The target is a DUF721 domain-containing protein from Oscillatoriales.

Target sequence: MNNIESVAIERFQTRSPIDLDSCQLNRELVGSRVVMVIDCPSTEKCHQLWRDRYLLMRRCLDLWLAHQIVISYKGHPYGRTPMRQSLA

Starting antibody Fv, numbered sequentially along each chain: VH: EVQLVQSGAEVKKPGSSVKVSCKASGGTFSESNISWVRQAPGQGLEWMGVIFLMIYLPNYAQKFQGRVTITADESTSTAYMELSSLRSEDTAVYYCARPYHDDETGERVTYWGQGTLVTVSS VL: NFMLTQPHSVSESPGKTVTISCTRSSGSAHSNHVQWYQQRPGSAPTTVIYDDSNRPSGVPDRFSGSIDSSSNSASLTISGLKTEDEADYYCQSVDSILVTRVFGGGTKLTVL

All structures and binding outcomes described here are computed predictions, not laboratory measurements.

## Variant 1: VH I55E

VH I55, in CDR-H2, rests against target A8, R11 and L63, while its backbone hydrogen-bonds to target R11 and R15. With glutamate here, the variant ranks worse than the starting design, which remains the incumbent, or best design so far. No reliable pose emerges. The nearby arginines might seem to invite an acid, but charge probably cannot replace isoleucine's nonpolar fit.

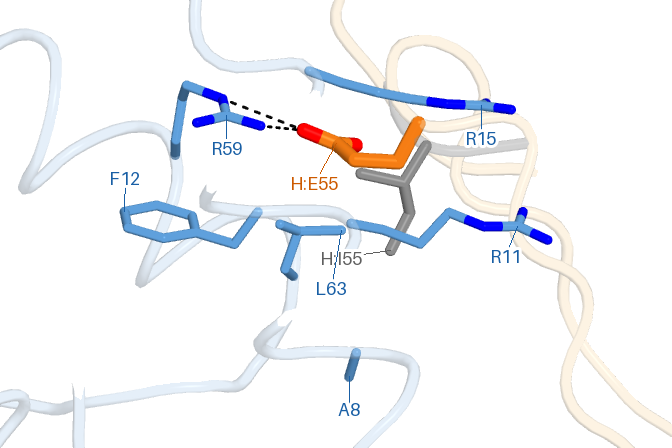
VH I55E, with the old side chain in gray, the new one in orange, and target residues including A8, R11, R15 and L63 in blue. Here and below, any dashes link polar atoms that lie close in one sampled model; some don't hold up in repeat predictions, and the text doesn't count them.

## Variant 2: VH F52S

This mutation removes a CDR-H2 aromatic ring that lies against target L63 and W64. It ranks worse and is set aside. The binder's placement is uncertain, but a small, polar serine is unlikely to cover these hydrophobic residues as phenylalanine does.

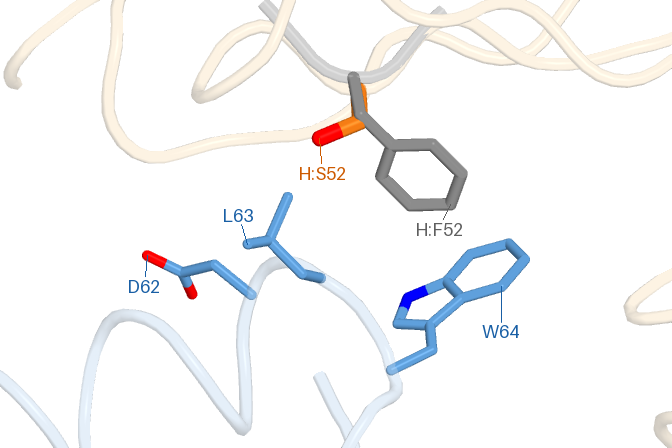
VH F52S, laid onto the incumbent's pose beside target D62, L63 and W64.

## Variant 3: VL I97E

Glutamate replaces VL I97, a CDR-L3 residue that only grazes target E5. The result ranks worse, so isoleucine stays. Repulsion from target E5 is a plausible cause, though there is no dependable pose in which to check it.

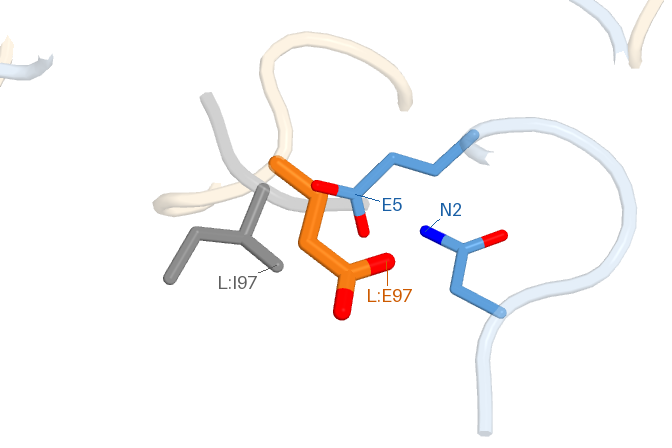
VL I97E, superimposed on the incumbent's pose near target N2 and E5.

## Variant 4: VH I55F

Phenylalanine takes the place of the isoleucine that meets target A8, R11 and L63. This variant ranks worse and is dropped. Its contacts cannot be assigned with confidence. Since phenylalanine is also hydrophobic, shape may matter here, with the ring too bulky to sit against the target's helices.

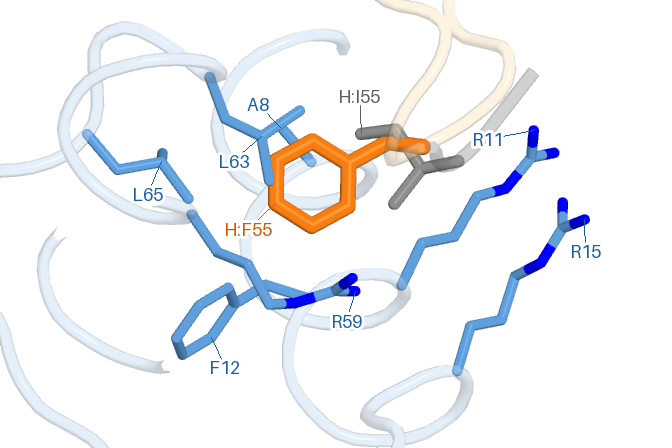
VH I55F, laid onto the incumbent's pose among target A8, R11, F12, R15 and L63.

## Variant 5: VH N59E

VH N59 in CDR-H2 touches target I4, and the mutation makes it longer and negatively charged. The incumbent holds, as the variant ranks worse. No clear binding mode is predicted; one possible cost is stripping water from a charge beside a nonpolar side chain.

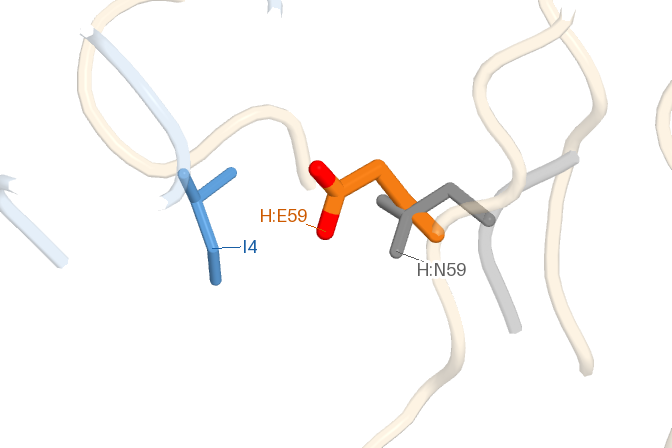
VH N59E beside target I4.

## Variant 6: VH I55M

Here a flexible methionine replaces the isoleucine facing target A8, R11 and L63. It ranks worse, leaving the starting design in place. Again the pose is unresolved. With glutamate, phenylalanine and methionine all behind, the site appears to prefer isoleucine's compact, branched shape.

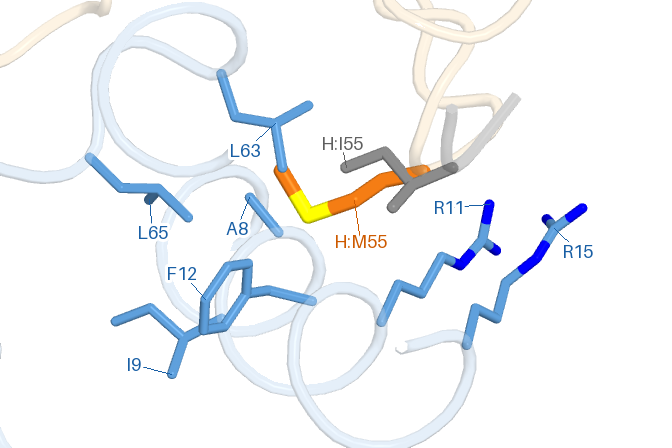
VH I55M, overlaid on the incumbent's pose with target A8, R11, F12, R15 and L63.

## Variant 7: VL H33P

VL H33, in CDR-L1, hydrogen-bonds to the backbone of target Q85 and leans on target S86. Changing it to proline ranks better, and this variant becomes the incumbent.

The proline itself only brushes target H67. Elsewhere, VH W47 meets target W64, VH H101 hydrogen-bonds to target R58, and VL D51 forms a salt bridge with target R84, while VH R108 and VL R101 lose their contacts with target A88. Proline restricts the backbone, so the benefit may come from a loop shape that seats the Fv differently.

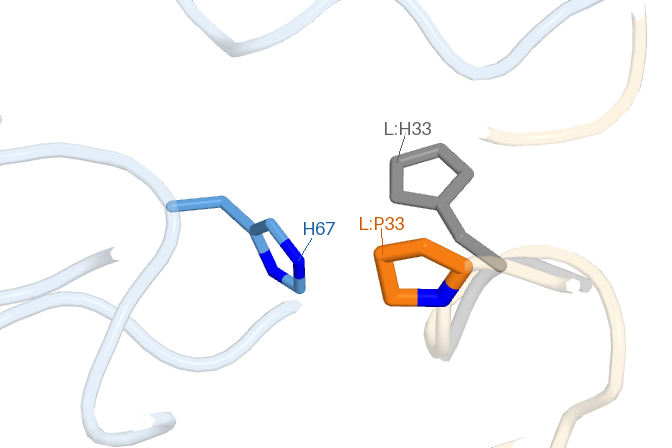
VL H33P near target H67, with the previous binder laid onto the new pose.

## Variant 8: VL V99F

In CDR-L3, VL V99 touches target W64. The larger phenylalanine ranks better and is carried forward.

The ring keeps target W64 and also reaches target I4, E5, A8, R27 and L65. It probably fills space that valine leaves open between the target's first helix and its W64 loop. VH N33 also gains contact with target W64, and VL P33 with target Q85 and S86, although the recently gained contacts of VH W47, VH H101 and VL D51 disappear.

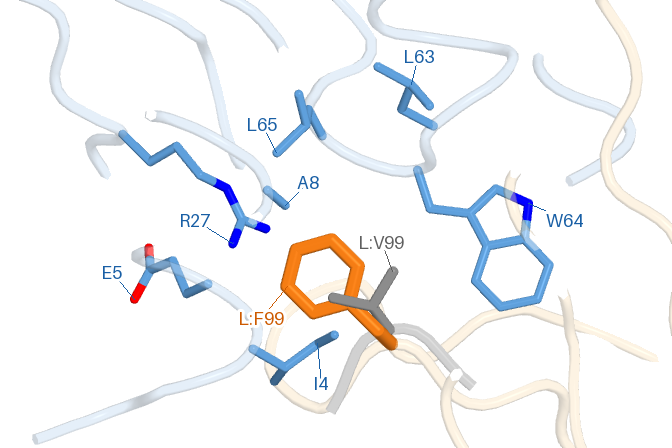
VL V99F among target I4, E5, A8, R27, W64 and L65.

## Variant 9: VH Y56D

VH Y56 in CDR-H2 uses its backbone to hydrogen-bond with target R11. The aspartate variant ranks better and takes over as incumbent.

That bond persists, while VL P33 and VL D51 lose packing against target S86, and VL R101 loses a hydrogen bond to target A88. These contacts do not explain the gain. An acid may suit the positive charge around target R11 and R15, but no salt bridge appears.

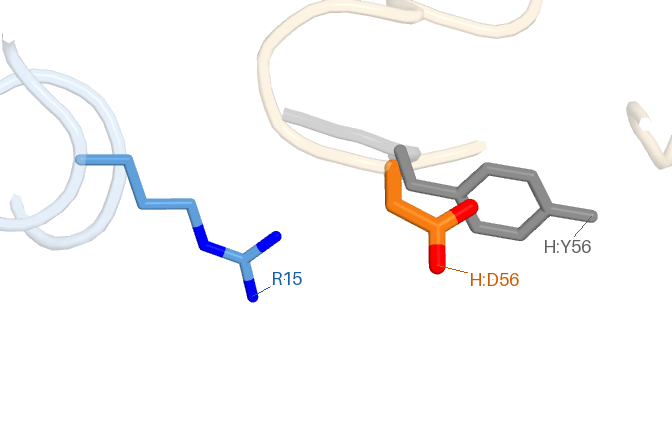
VH Y56D near target R15.

## Variant 10: VH V50K and VH H101S

These mutations replace VH V50 in CDR-H2, which contacts target W64, and VH H101 in CDR-H3, which contacts target R58 and L87. Together they rank far worse, and neither is kept.

Lysine still meets target W64, but serine only skims target A88. VH N33 loses target W64, and VH R108 trades its packing on target L61 and salt bridge with target D62 for a hydrogen bond to the backbone of target L87. Burying a charge beside tryptophan could be costly, as could losing the histidine's packing; the two effects cannot be separated.

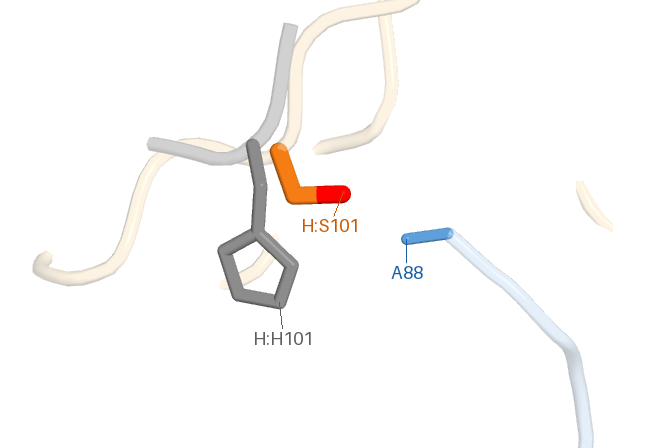
VH H101S near target A88, with the incumbent laid onto the variant's pose.

## Variant 11: VL H30R

The backbone of VL H30, in CDR-L1, hydrogen-bonds to target R33. Arginine ranks about the same, so the incumbent keeps histidine. The bond survives, and elsewhere VH R108 comes close to the like-charged target R58. A contact made through the backbone plausibly leaves some freedom in the side chain.

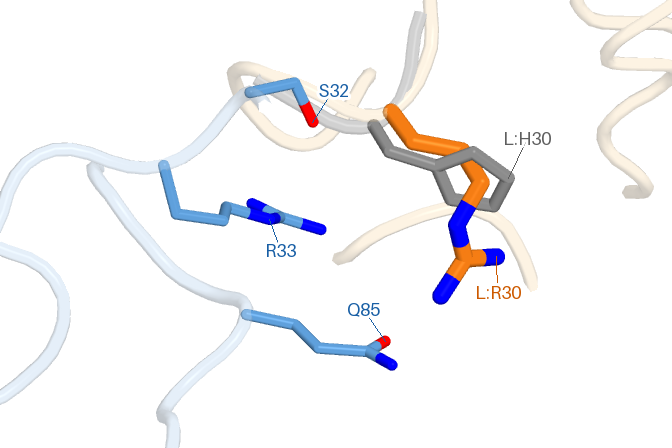
VL H30R with target S32, R33 and Q85.

## Variant 12: VH L57W

Tryptophan replaces the CDR-H2 leucine that lies along target I4, V7 and A8. The variant ranks worse and is discarded.

The ring retains those partners and adds target R11, but its neighbors pay. VH I55 loses target A8 and swaps its hydrogen bond to target R15 for packing, while VH N59 loses target I4. The extra bulk seems to disturb the loop's fit along the helix.

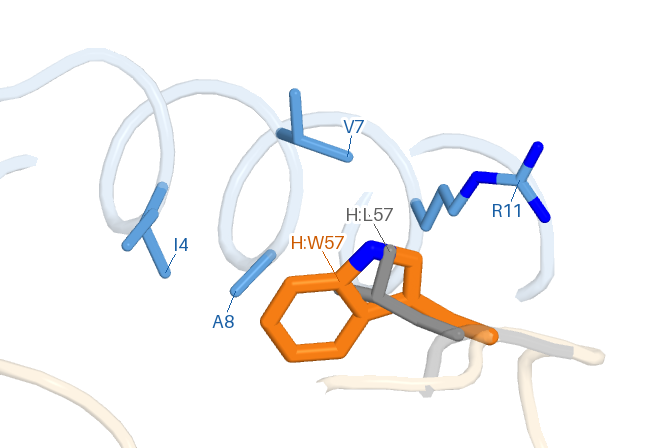
VH L57W against target I4, V7, A8 and R11.

## Variant 13: VL F99K

In the incumbent, VL F99 nestles against target I4, E5, W64 and L65. Lysine ranks far worse, and phenylalanine is retained. The lysine hydrogen-bonds to the backbone of target W64, but packs only against target I4 and sits near the positive target R27. Lost hydrophobic packing and charge repulsion probably both contribute.

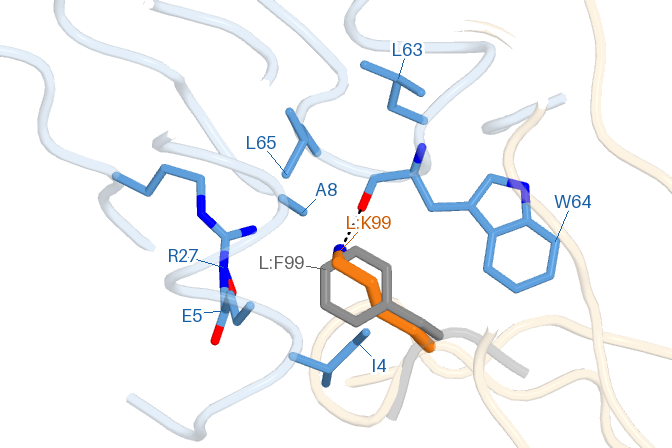
VL F99K among target I4, E5, R27, W64 and L65.

## Variant 14: VL A29I and VL R101A

VL A29 in CDR-L1 has no persistent target contact, whereas VL R101 in CDR-L3 lies against target W64. The double mutant ranks better and becomes the incumbent.

VL I29 likewise has no stable partner, and VL A101 hardly reaches target W64. However, VH W47 regains that tryptophan, and the backbone of VL S31 hydrogen-bonds to target H67. Removing arginine may let target W64 settle in, or isoleucine may adjust CDR-L1; neither mutation can be credited alone.

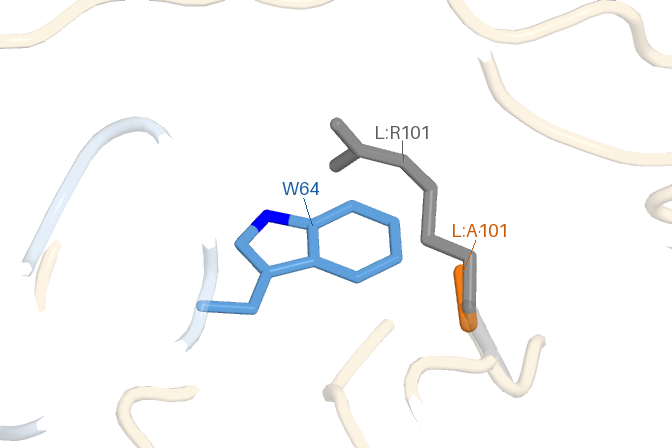
VL R101A beside target W64.

## Variant 15: VL Y50N

Asparagine replaces a framework tyrosine that makes no lasting contact with the target. The ranking is essentially unchanged, and the incumbent stands. The new residue makes no lasting contact either, which likely explains the indifference, although VH R108 loses its packing against target D62.

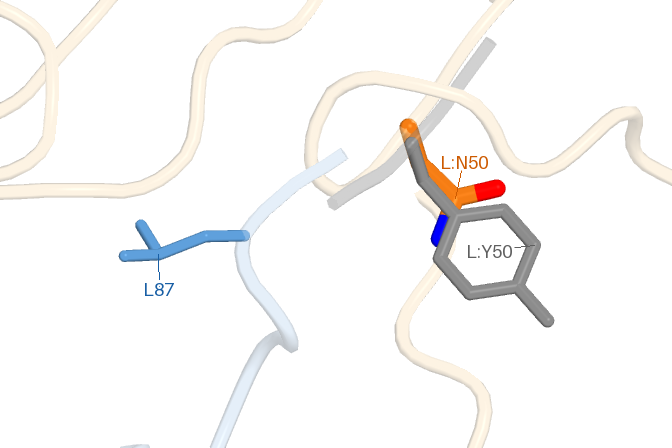
VL Y50N with target L87.

## The resulting design

The overall best is variant 14, which carries VH Y56D and VL A29I, H33P, V99F and R101A. It ranks far better than the start, and its interface is predicted with confidence.

Its sequence: VH: EVQLVQSGAEVKKPGSSVKVSCKASGGTFSESNISWVRQAPGQGLEWMGVIFLMIDLPNYAQKFQGRVTITADESTSTAYMELSSLRSEDTAVYYCARPYHDDETGERVTYWGQGTLVTVSS VL: NFMLTQPHSVSESPGKTVTISCTRSSGSIHSNPVQWYQQRPGSAPTTVIYDDSNRPSGVPDRFSGSIDSSSNSASLTISGLKTEDEADYYCQSVDSILFTAVFGGGTKLTVL

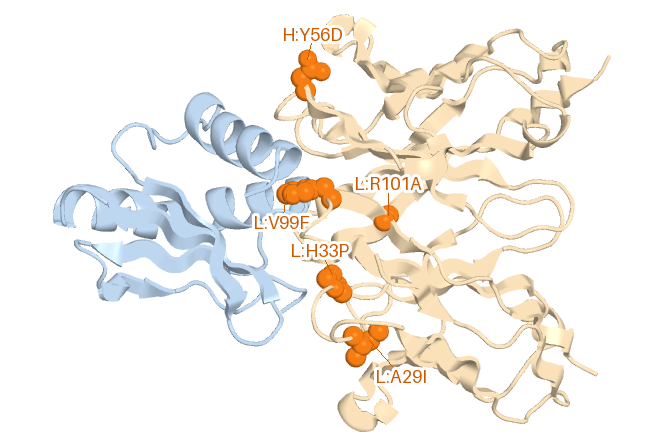
The final complex, with the target in pale blue, the binder in pale orange, and side chains that differ from the start as orange spheres.

## What the predictions favor

The predictions favor hydrophobic cover over the target's first helix and its L63, W64 and L65. That means aromatic rings at VH 52 and VL 99, isoleucine at VH 55, and leucine rather than tryptophan at VH 57. VH W47, VH V50 and VL V94 add further packing around target W64.

Polar contacts surround this patch. VH E31 and VH D103 pair with target R58, VH R108 with target D62, and VL D52 with target R84. Aspartate is preferred over tyrosine at VH 56, and proline over histidine at VL 33. VL I29 and VL A101 are supported only as a pair.

The predictions argue against glutamate at VH 55, VH 59 or VL 97, serine at VH 52, and especially lysine at VL 99 or the combination of VH V50K and VH H101S. Extra bulk is favored where there appears to be room, as at VL 99, and disfavored at VH 55 and VH 57, where CDR-H2 already seems to fit closely.